# Designing along the edge of a Vibrio chaperone

How does a small protein hold on to a surface that is part oily and part polar? This site on a type III secretion system chaperone from Vibrio sets a helix beside a strand, mixing hydrocarbon side chains with charges and exposed backbone. Any polar group that a binder strips of water needs a new partner.

Target sequence: MDKVNTLLIELGNTLDIDRVTAYDNQMWAVYMSAGKEVEVQSLDEREELLFSIKVCQGEEAFELKKLQTLLEYNFLYRESGGVQFCINPENQEVHMQVSMPMTSEVSRVATMITQLMELCQLWNQYLTTQHQSAEQHEKLHSFISV

Starting minibinder, 71 residues: MKKYPDVEPEFIEHEDGDRSLVIYYKGEEVASIRVSKETGKSFTFEQKDIPGEAYEVMLANLPELKRLVRQ

The two are predicted to dock like this:
Amino acid sequence: MDKVNTLLIELGNTLDIDRVTAYDNQMWAVYMSAGKEVEVQSLDEREELLFSIKVCQGEEAFELKKLQTLLEYNFLYRESGGVQFCINPENQEVHMQVSMPMTSEVSRVATMITQLMELCQLWNQYLTTQHQSAEQHEKLHSFISV
Amino acid sequence: MKKYPDVEPEFIEHEDGDRSLVIYYKGEEVASIRVSKETGKSFTFEQKDIPGEAYEVMLANLPELKRLVRQ
């Protein structure tokens, strides 16, 4: 708890963050100045932090082709930063999640959060658009491959 | 005489000139606000459901925090 609080406080001094709220259940909400919320959970027995960001509401992505794309991404990019798509069963939100060691340097966490927010925006655009083009699909894969 | 004896504010001066206000409730940290000397922007770390008296003390001390940063 103290280690994670310290990390998140230092993160607030590094990124443009307005507020961090600590909850009793090993969870934090990180409120970015741009208006995005990043959820953080400590997985103490594994000594990891799980970062989660909402991409879209479930009904926006509950089309078979879109769900297939998300599952394909999880398989193809399982080793490139560890970002995984998932659905929160409590509220049907589509999230992107990544875990990092609790011992990660603040600069690495800051870089990951920045990249996560950029990726989140691209996937939101893809998932909420009714007509996906081959160009949009190819752009997402190109961005992630770098 | 303190209005809220369970609440203790602490002002901290950081090496880079930033200033923080830390609020303790019954000896435990429940909030902190750091103000940048360079930009004047603030960052808040808080526990969920801060006791109302701690929140009131925090708000009452914000003007002094900002004044100290400008020194």
């Amino acid at each position: 708890m103290d280690k994670v609080n310290t990390l998140l406080i230092e993160l607030g001094n590094t990124l443009d963050i307005d507020r961090v709220t600590a909850y009793d259940n090993q969870m934090w909400a990180v409120y970015m100045s741009a208006g995005k919320e990043v959820e953080v959970q400590s997985l103490d027995e594994r000594e990891e932090l799980l970062f989660s960001i909402k991409v879209c509401q479930g009904e926006e992505a509950f089309e078979l082709k879109k769900l297939q794309t998300l599952l394909e991404y999880n398989f193809l990019y399982r080793e490139s930063g560890g970002v995984q798509f998932c659905i929160n069963p409590e509220n049907q939100e589509v999230h992107m999640q990544v875990s990092m060691p609790m011992t990660s340097e603040v600069s690495r966490v800051a870089t990951m959060i920045t990249q996560l927010m950029e990726l989140c925006q691209l996937w939101n655009q893809y998932l909420t658009t009714q007509h996906q083009s081959a160009e949009q699909h190819e752009k997402l894969h190109s961005f992630i491959s770098v | 005489m303190k209005k809220y004896p369970d609440v203790e504010p602490e002002f901290i001066e950081h090496e880079d000139g930033d200033r923080s206000l830390v609020i303790y409730y019954k000896g435990e940290e429940v909030a902190s606000i750091r103000v940048s000397k360079e930009t004047g922007k603030s960052f808040t770390f808080e526990q969920k459901d801060i006791p109302g008296e701690a929140y009131e003390v925090m708000l009452a001390n914000l003007p002094e925090l900002k004044r100290l940063v400008r020194q």

Nothing here is measured: the structures and the effects on binding are all computational predictions.

In the starting model, the binder's fourth strand pairs with the target's strand from Asp18 to Ala22. Each mutant is made from, and compared with, the best design so far, called the incumbent.

## The fourth strand and its neighbor

What does F43W, a larger ring on the fourth strand, do? The mutant is predicted to bind more weakly. Phe43 rests against the target's Ile9, Gly12, Ile17, Arg19 and Val20. Tryptophan keeps most of these, trades Arg19 for Asp18 and hydrogen-bonds to Asn13, while the binder's Lys41 reaches the target's Ile17 backbone and Asp18. These gains do not explain the loss, though the bigger ring may fit less comfortably.

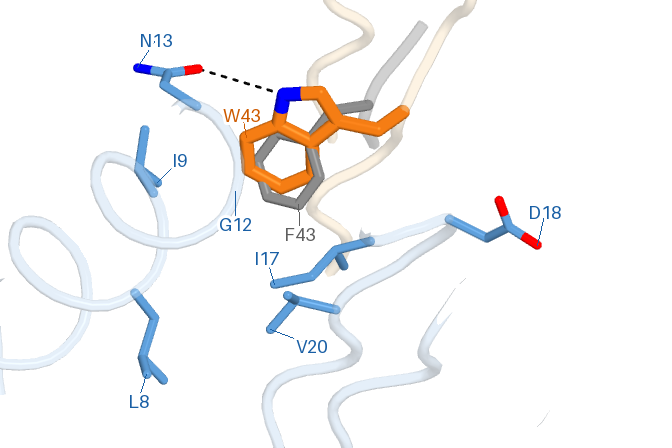
F43W beside target Ile9, Gly12, Asn13 and Ile17, with the old side chain gray, the new one orange and the target's residues blue. Each close-up shows one of several predicted models, with close polar atoms joined by dashes; only those that persist from model to model count as bonds in the text.

How about R34Y on the third strand, with E46V on the fourth? The predicted effect is strongly negative, and no reliable complex emerges. In the incumbent, Arg34 touches the target's Asn13, while Glu46 forms a salt bridge with Arg19 and a hydrogen bond to Thr21. Valine can supply neither bond, but either change could be responsible.

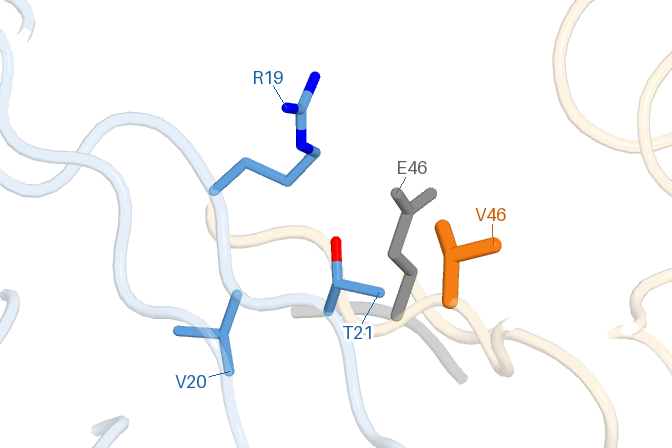
E46V near target Arg19, Val20 and Thr21.

Suppose we pair F43Y with E46L? This mutant comes out far behind in the prediction, with its placement uncertain. It brings a hydroxyl to a largely oily patch and hydrocarbon to a charged one, so there are two possible mismatches.

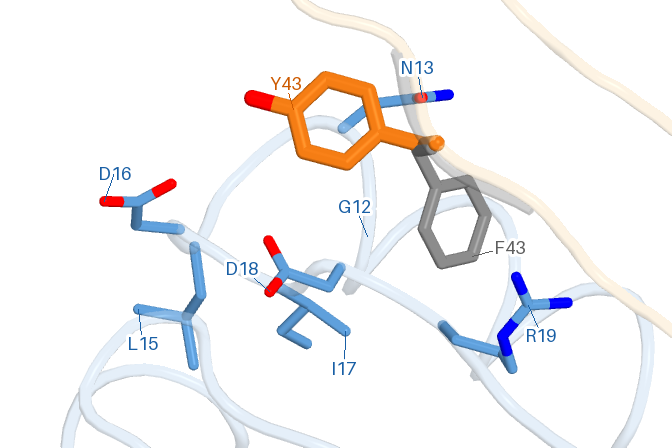
F43Y overlaid on the incumbent's pose, near target Gly12, Ile17 and Arg19.

Can both positions carry charges, as in F43D and E46R? The pair is predicted to diminish binding sharply, leaving no dependable arrangement. Aspartate would be costly to bury against the target's Ile9 and Val20, and the new arginine would face the like charge of its Arg19.

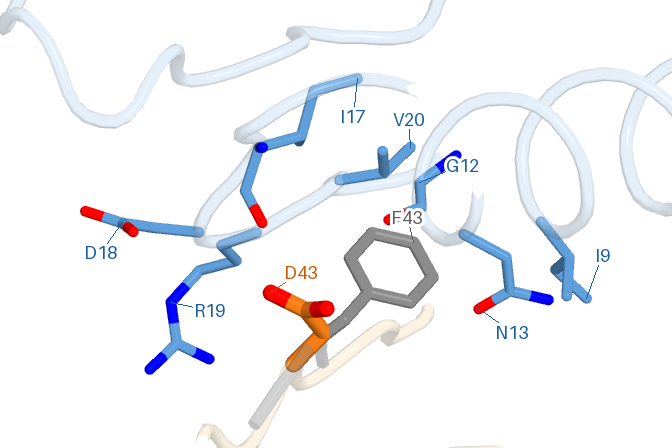
F43D overlaid on the incumbent's pose, near target Ile9, Ile17 and Val20.

What of R34H, F43H and T44V together? Predicted binding is much weaker, and the model cannot place the binder with assurance. Histidine is smaller and more polar than Phe43. Thr44 pairs with the target's Asp18 and Val20 through backbone atoms, which valine also has, but the three effects cannot be separated.

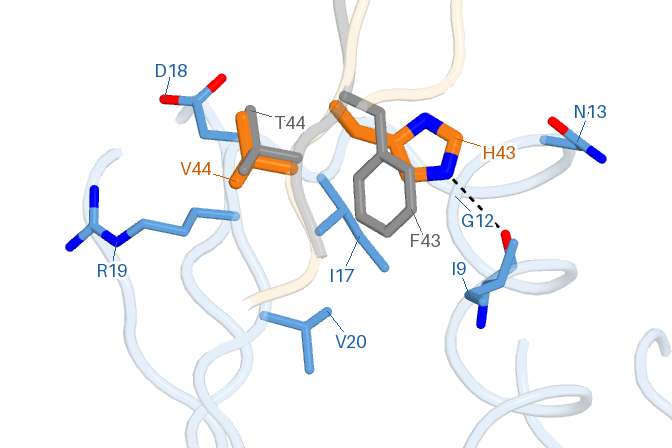
F43H and T44V near target Ile9, Ile17, Asp18 and Val20.

And E46L alone? It has a large negative predicted effect, with no trustworthy docking. Leucine could still make the backbone bonds to the target's Val20 and Ala22, so the likely loss is the glutamate side chain, which complements Arg19 and Thr21. This change could by itself account for the result of F43Y with E46L.

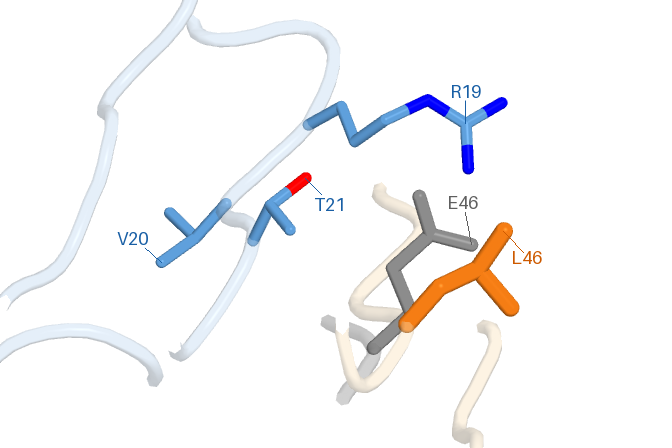
E46L overlaid on the incumbent's pose, near target Arg19, Val20 and Thr21.

What happens with two nonpolar changes, F43M and E46V? The mutant falls far behind in the prediction and finds no settled position. Methionine is oily but lacks phenylalanine's rigid, flat face. Since the partner for the target's Arg19 goes too, we learn little about methionine itself.

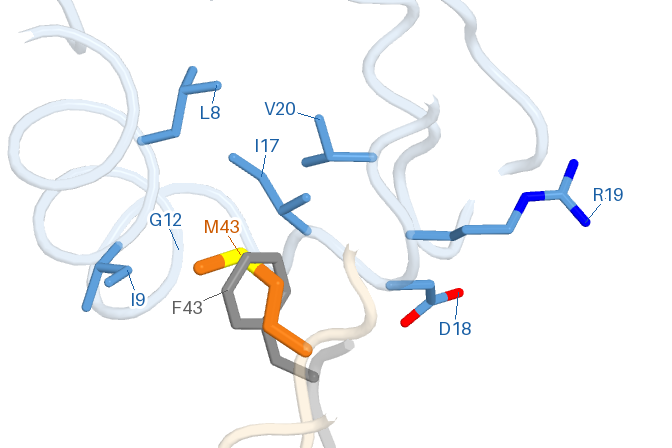
F43M near target Ile9, Gly12, Ile17 and Val20.

What if F43W is joined by F45Y, two places along the strand? The mutant is predicted to bind more weakly. Trp43 repeats its earlier contacts. Phe45 lies against the target's Asn5, Ile9, Val20, Ala22 and Trp28; tyrosine keeps the middle three and hydrogen-bonds to Asn5 and Trp28 instead. F43W already loses alone, so we can say only that tyrosine does not rescue it.

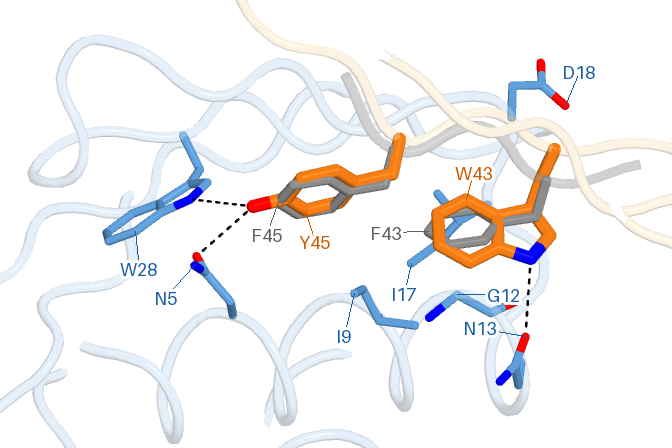
F43W and F45Y near target Asn5, Ile9, Asn13 and Trp28.

How do the lysines of F43K and Q47K fare? They are predicted to diminish binding greatly, and the complex is poorly defined. Gln47, late in the fourth strand, only grazes the target's Asn5, Thr21 and Ala22. Suspicion falls more on Lys43, which puts a charge where a ring covered hydrocarbon.

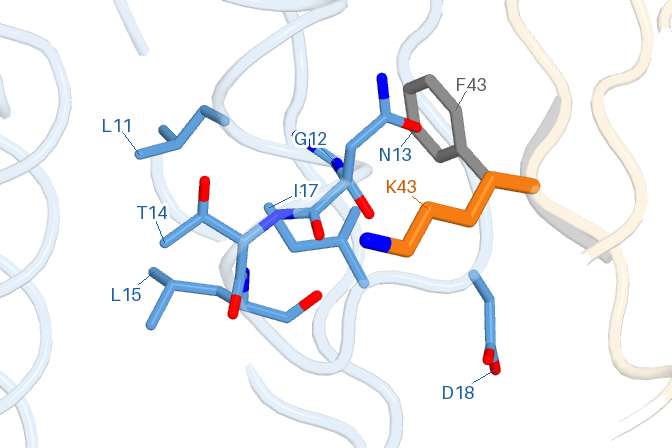
F43K overlaid on the incumbent's pose, near target Gly12, Asn13 and Ile17.

What about three new rings, R34Y, F43W and Q47H? The predicted effect is heavily negative, with no credible placement. F43W alone keeps a defined complex, so the changes at peripheral positions 34 and 47 probably add to the damage, individually or in combination.

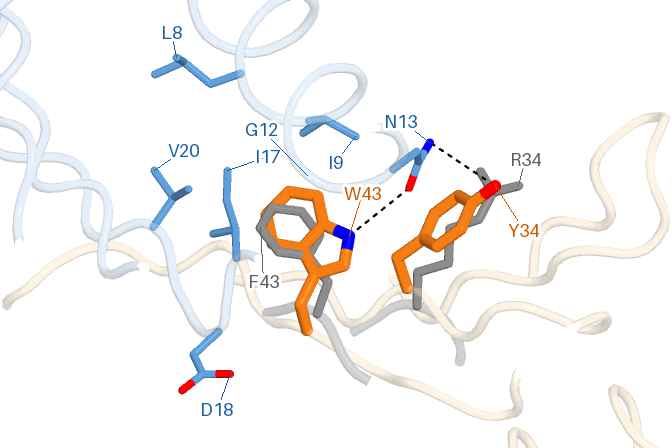
F43W and R34Y near target Ile9, Gly12, Asn13 and Ile17.

Does F43W behave differently alongside E46Y? This pair is predicted to bind far more weakly than the incumbent, and its geometry is unresolved. Tyrosine can form hydrogen bonds but offers the target's Arg19 no negative charge, a deficit it shares with leucine.

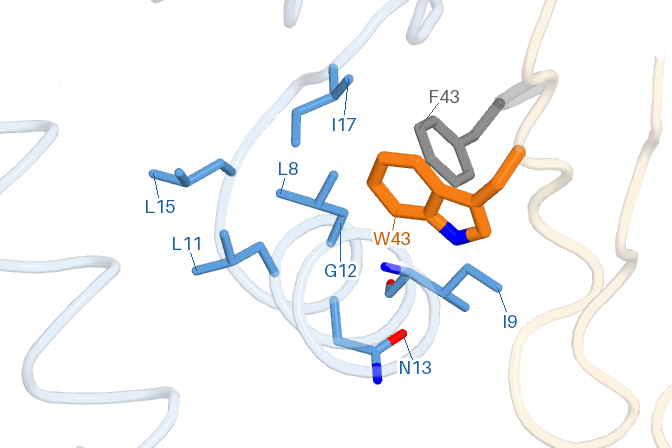
F43W near target Leu8, Ile9, Gly12 and Ile17.

## The rim and the binder's helix

What does shortening a third-strand side chain with R34S do? It comes out behind in the prediction. Arg34 reaches the target's Asn13, whereas serine makes no lasting contact. The binder's Lys41 picks up the target's Asp16 and the Ile17 backbone, apparently without compensating. Reach seems useful at this rim.

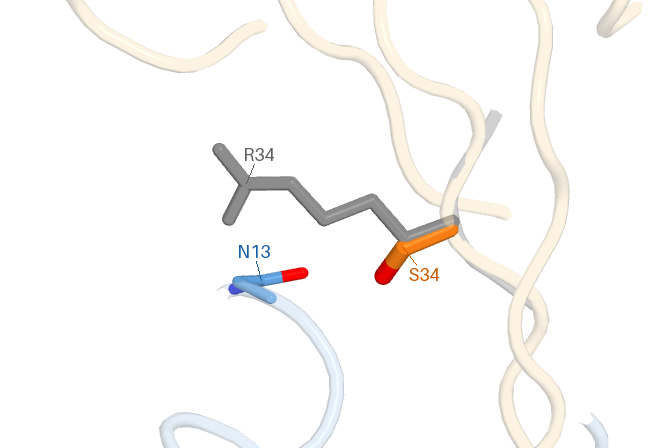
R34S near target Asn13.

What about Y55E, in the binder's helix? It is predicted to boost binding, and the mutant becomes the incumbent. Neither tyrosine nor glutamate keeps in touch with the target, so contacts do not explain the gain. An effect on the binder's own fold or overall charge is possible.

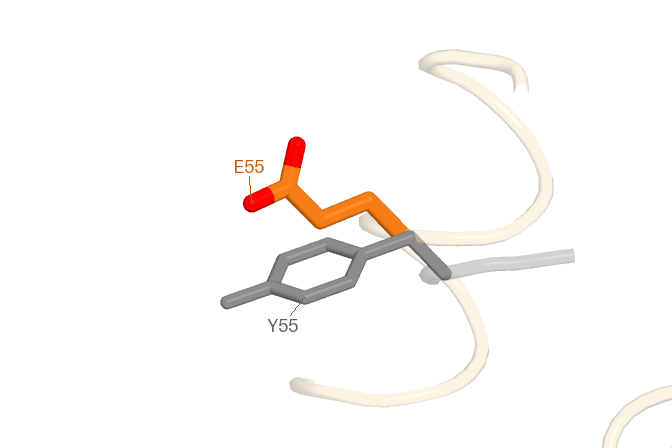
Y55E, with no target residue close enough to be drawn.

With Glu55 in place, what follows from R34Y, K41R and E46N? The mutant is predicted to bind much more weakly. Tyr34 sits against the target's Asn13, which Arg34 now only brushes. Arg41, on the fourth strand, keeps lysine's salt bridge to the target's Asp16 and adds hydrogen bonds to Ser33 and the Ile17 backbone. Asn46 retains the backbone pairing and the bond to Thr21 but loses Arg19, and the binder's Lys48 slips off Thr21. The missing salt bridge is a plausible cause, though it is not isolated.

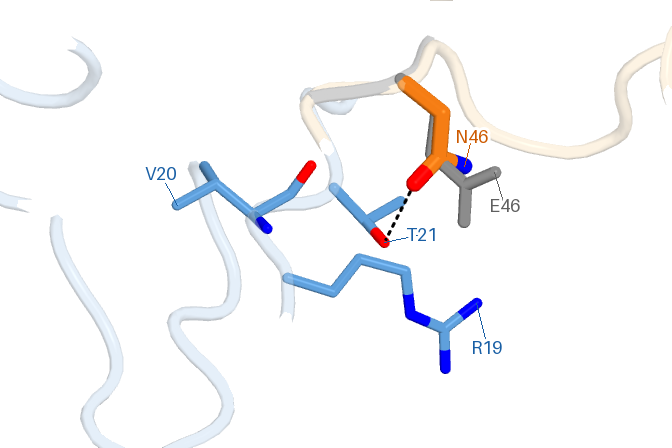
E46N near target Arg19, Val20 and Thr21.

## The paired strand and the following loop

What does F43Y do by itself? Its predicted effect is negative. Tyrosine keeps all of phenylalanine's packing and adds a hydrogen bond to the backbone of the target's Leu8, while the binder's Glu46 stops packing against Thr21. As with tryptophan, an extra bond brings no advantage, suggesting that this patch suits a compact, wholly nonpolar ring.

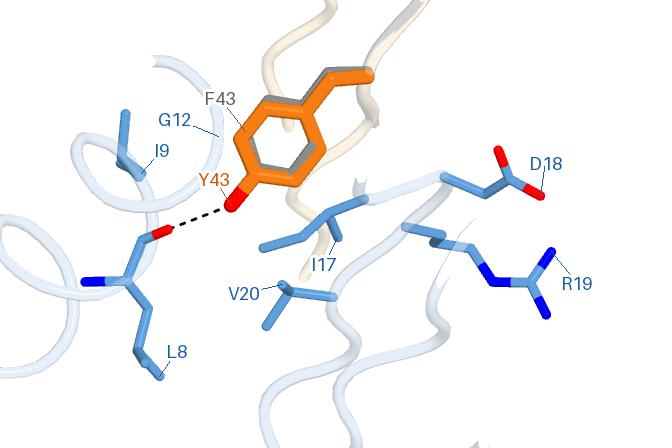
F43Y near target Leu8, Ile9, Gly12 and Val20.

How do F45W and Q47L fare together? The mutant is predicted to bind more tightly, and both changes join Glu55 in the incumbent. Trp45 stays against the target's Asn5, Ile9, Val20 and Ala22, gives up Trp28 and hydrogen-bonds to Asn5. Leu47, like glutamine, merely skims Thr21 and Ala22, and the binder's Glu46 loses its packing on Thr21. A broad ring with a hydrogen-bond donor plausibly suits this mixed patch, but leucine may share the credit.

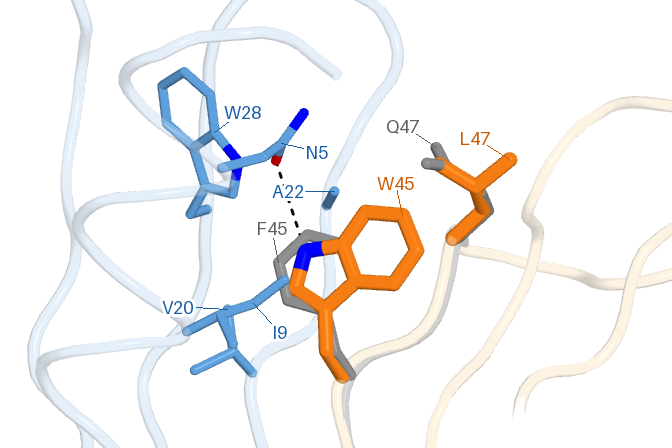
F45W and Q47L near target Asn5, Ile9, Val20 and Ala22.

What if T44V and E46R accompany the reversion W45F? The combination comes out behind in the prediction. Val44 preserves threonine's backbone pairing and its contact with the target's Arg19. Phe45 loses the hydrogen bond to Asn5 and the contact with Ala22, and Arg46 keeps its backbone bonds but lets go of Arg19. The strands still pair, so the side chains at 45 and 46 are the likelier causes.

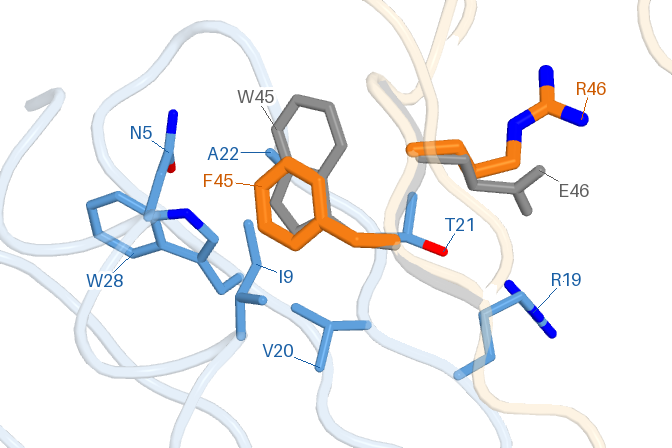
W45F and E46R near target Asn5, Ile9, Arg19 and Thr21.

How about W45Y with K48R, in the loop after the strand? Predicted binding is far weaker. Tyr45 keeps tryptophan's contacts and adds packing and a hydrogen bond with the target's Trp28. Arg48, like lysine, lies against Thr21 and Tyr23 and bonds to the Ala22 backbone. The contacts do not account for so large a drop.

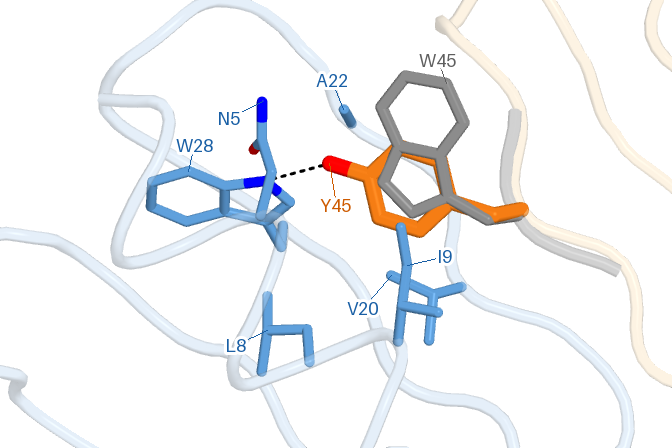
W45Y near target Asn5, Ile9, Val20 and Trp28.

What comes of S20T on the binder's second strand, S42E on its fourth and K48D in the loop? Together they are predicted to boost binding, and all three are kept. The binder's position 20 stays clear of the target, and Glu42, like serine, only brushes the target's Ile17 and Asp18. Asp48 keeps the Ala22 backbone bond and the contact with Tyr23 but leaves Thr21. Meanwhile the binder's Lys41 gains packing on the target's Asp16, a bond to the Ile17 backbone and a salt bridge with Asp18. That may help, although similar gains appear in losing mutants, and no single change can be credited.

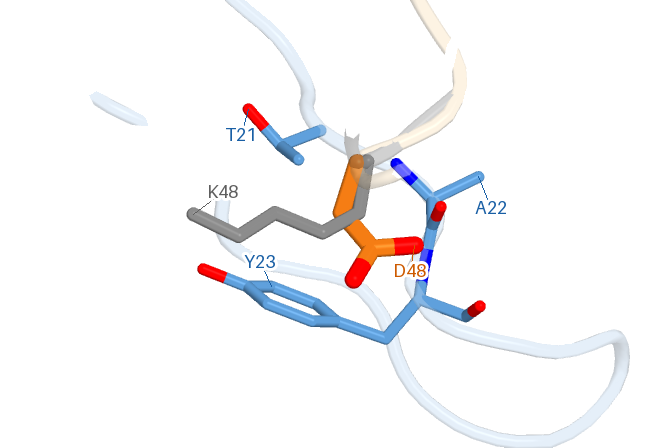
K48D near target Thr21, Ala22 and Tyr23.

## The whole interface

The best design carries S20T, S42E, F45W, Q47L, K48D and Y55E. It is predicted to bind much more tightly than the start, with a confidently modelled interface.

Final sequence: MKKYPDVEPEFIEHEDGDRTLVIYYKGEEVASIRVSKETGKEFTWELDDIPGEAEEVMLANLPELKRLVRQ

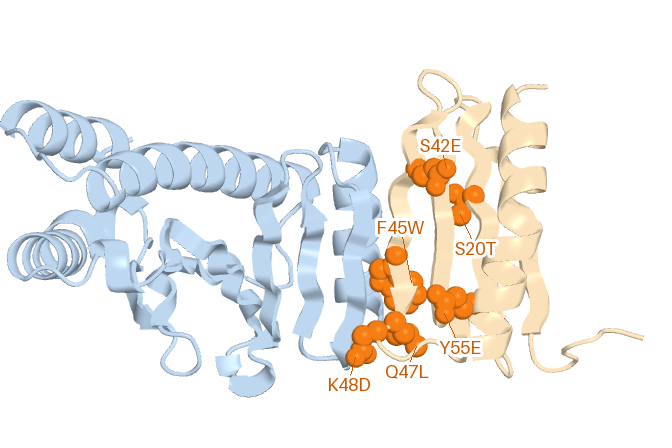
The final complex, with the target pale blue, the binder pale orange and the side chains that differ from the start as orange spheres.

So what does this target want? The predictions favor a binder strand whose backbone at 44 and 46, continued by loop residue 48, pairs with the target's Asp18, Val20 and Ala22. They favor phenylalanine at 43, against the target's Ile9, Gly12 and Ile17, and tryptophan at 45, against its Asn5 and Val20, although tryptophan's gain comes in company with Leu47.

At the binder's position 46 they favor glutamate: every mutant replacing it falls behind, even though its salt bridge to the target's Arg19 is not evident in the final model. At the rim, the favored design keeps a long Arg34 beside the target's Asn13 and a positive Lys41 beside its Asp16 and Asp18.

The predictions argue against larger or more polar side chains at 43, against giving up the negative charge at 46, and against shortening Arg34. Neither mutant with tyrosine at 45 comes out ahead. Above all, they give no reason to collect hydrogen bonds for their own sake, since a new bond is likely to help only when the rest of the side chain fits.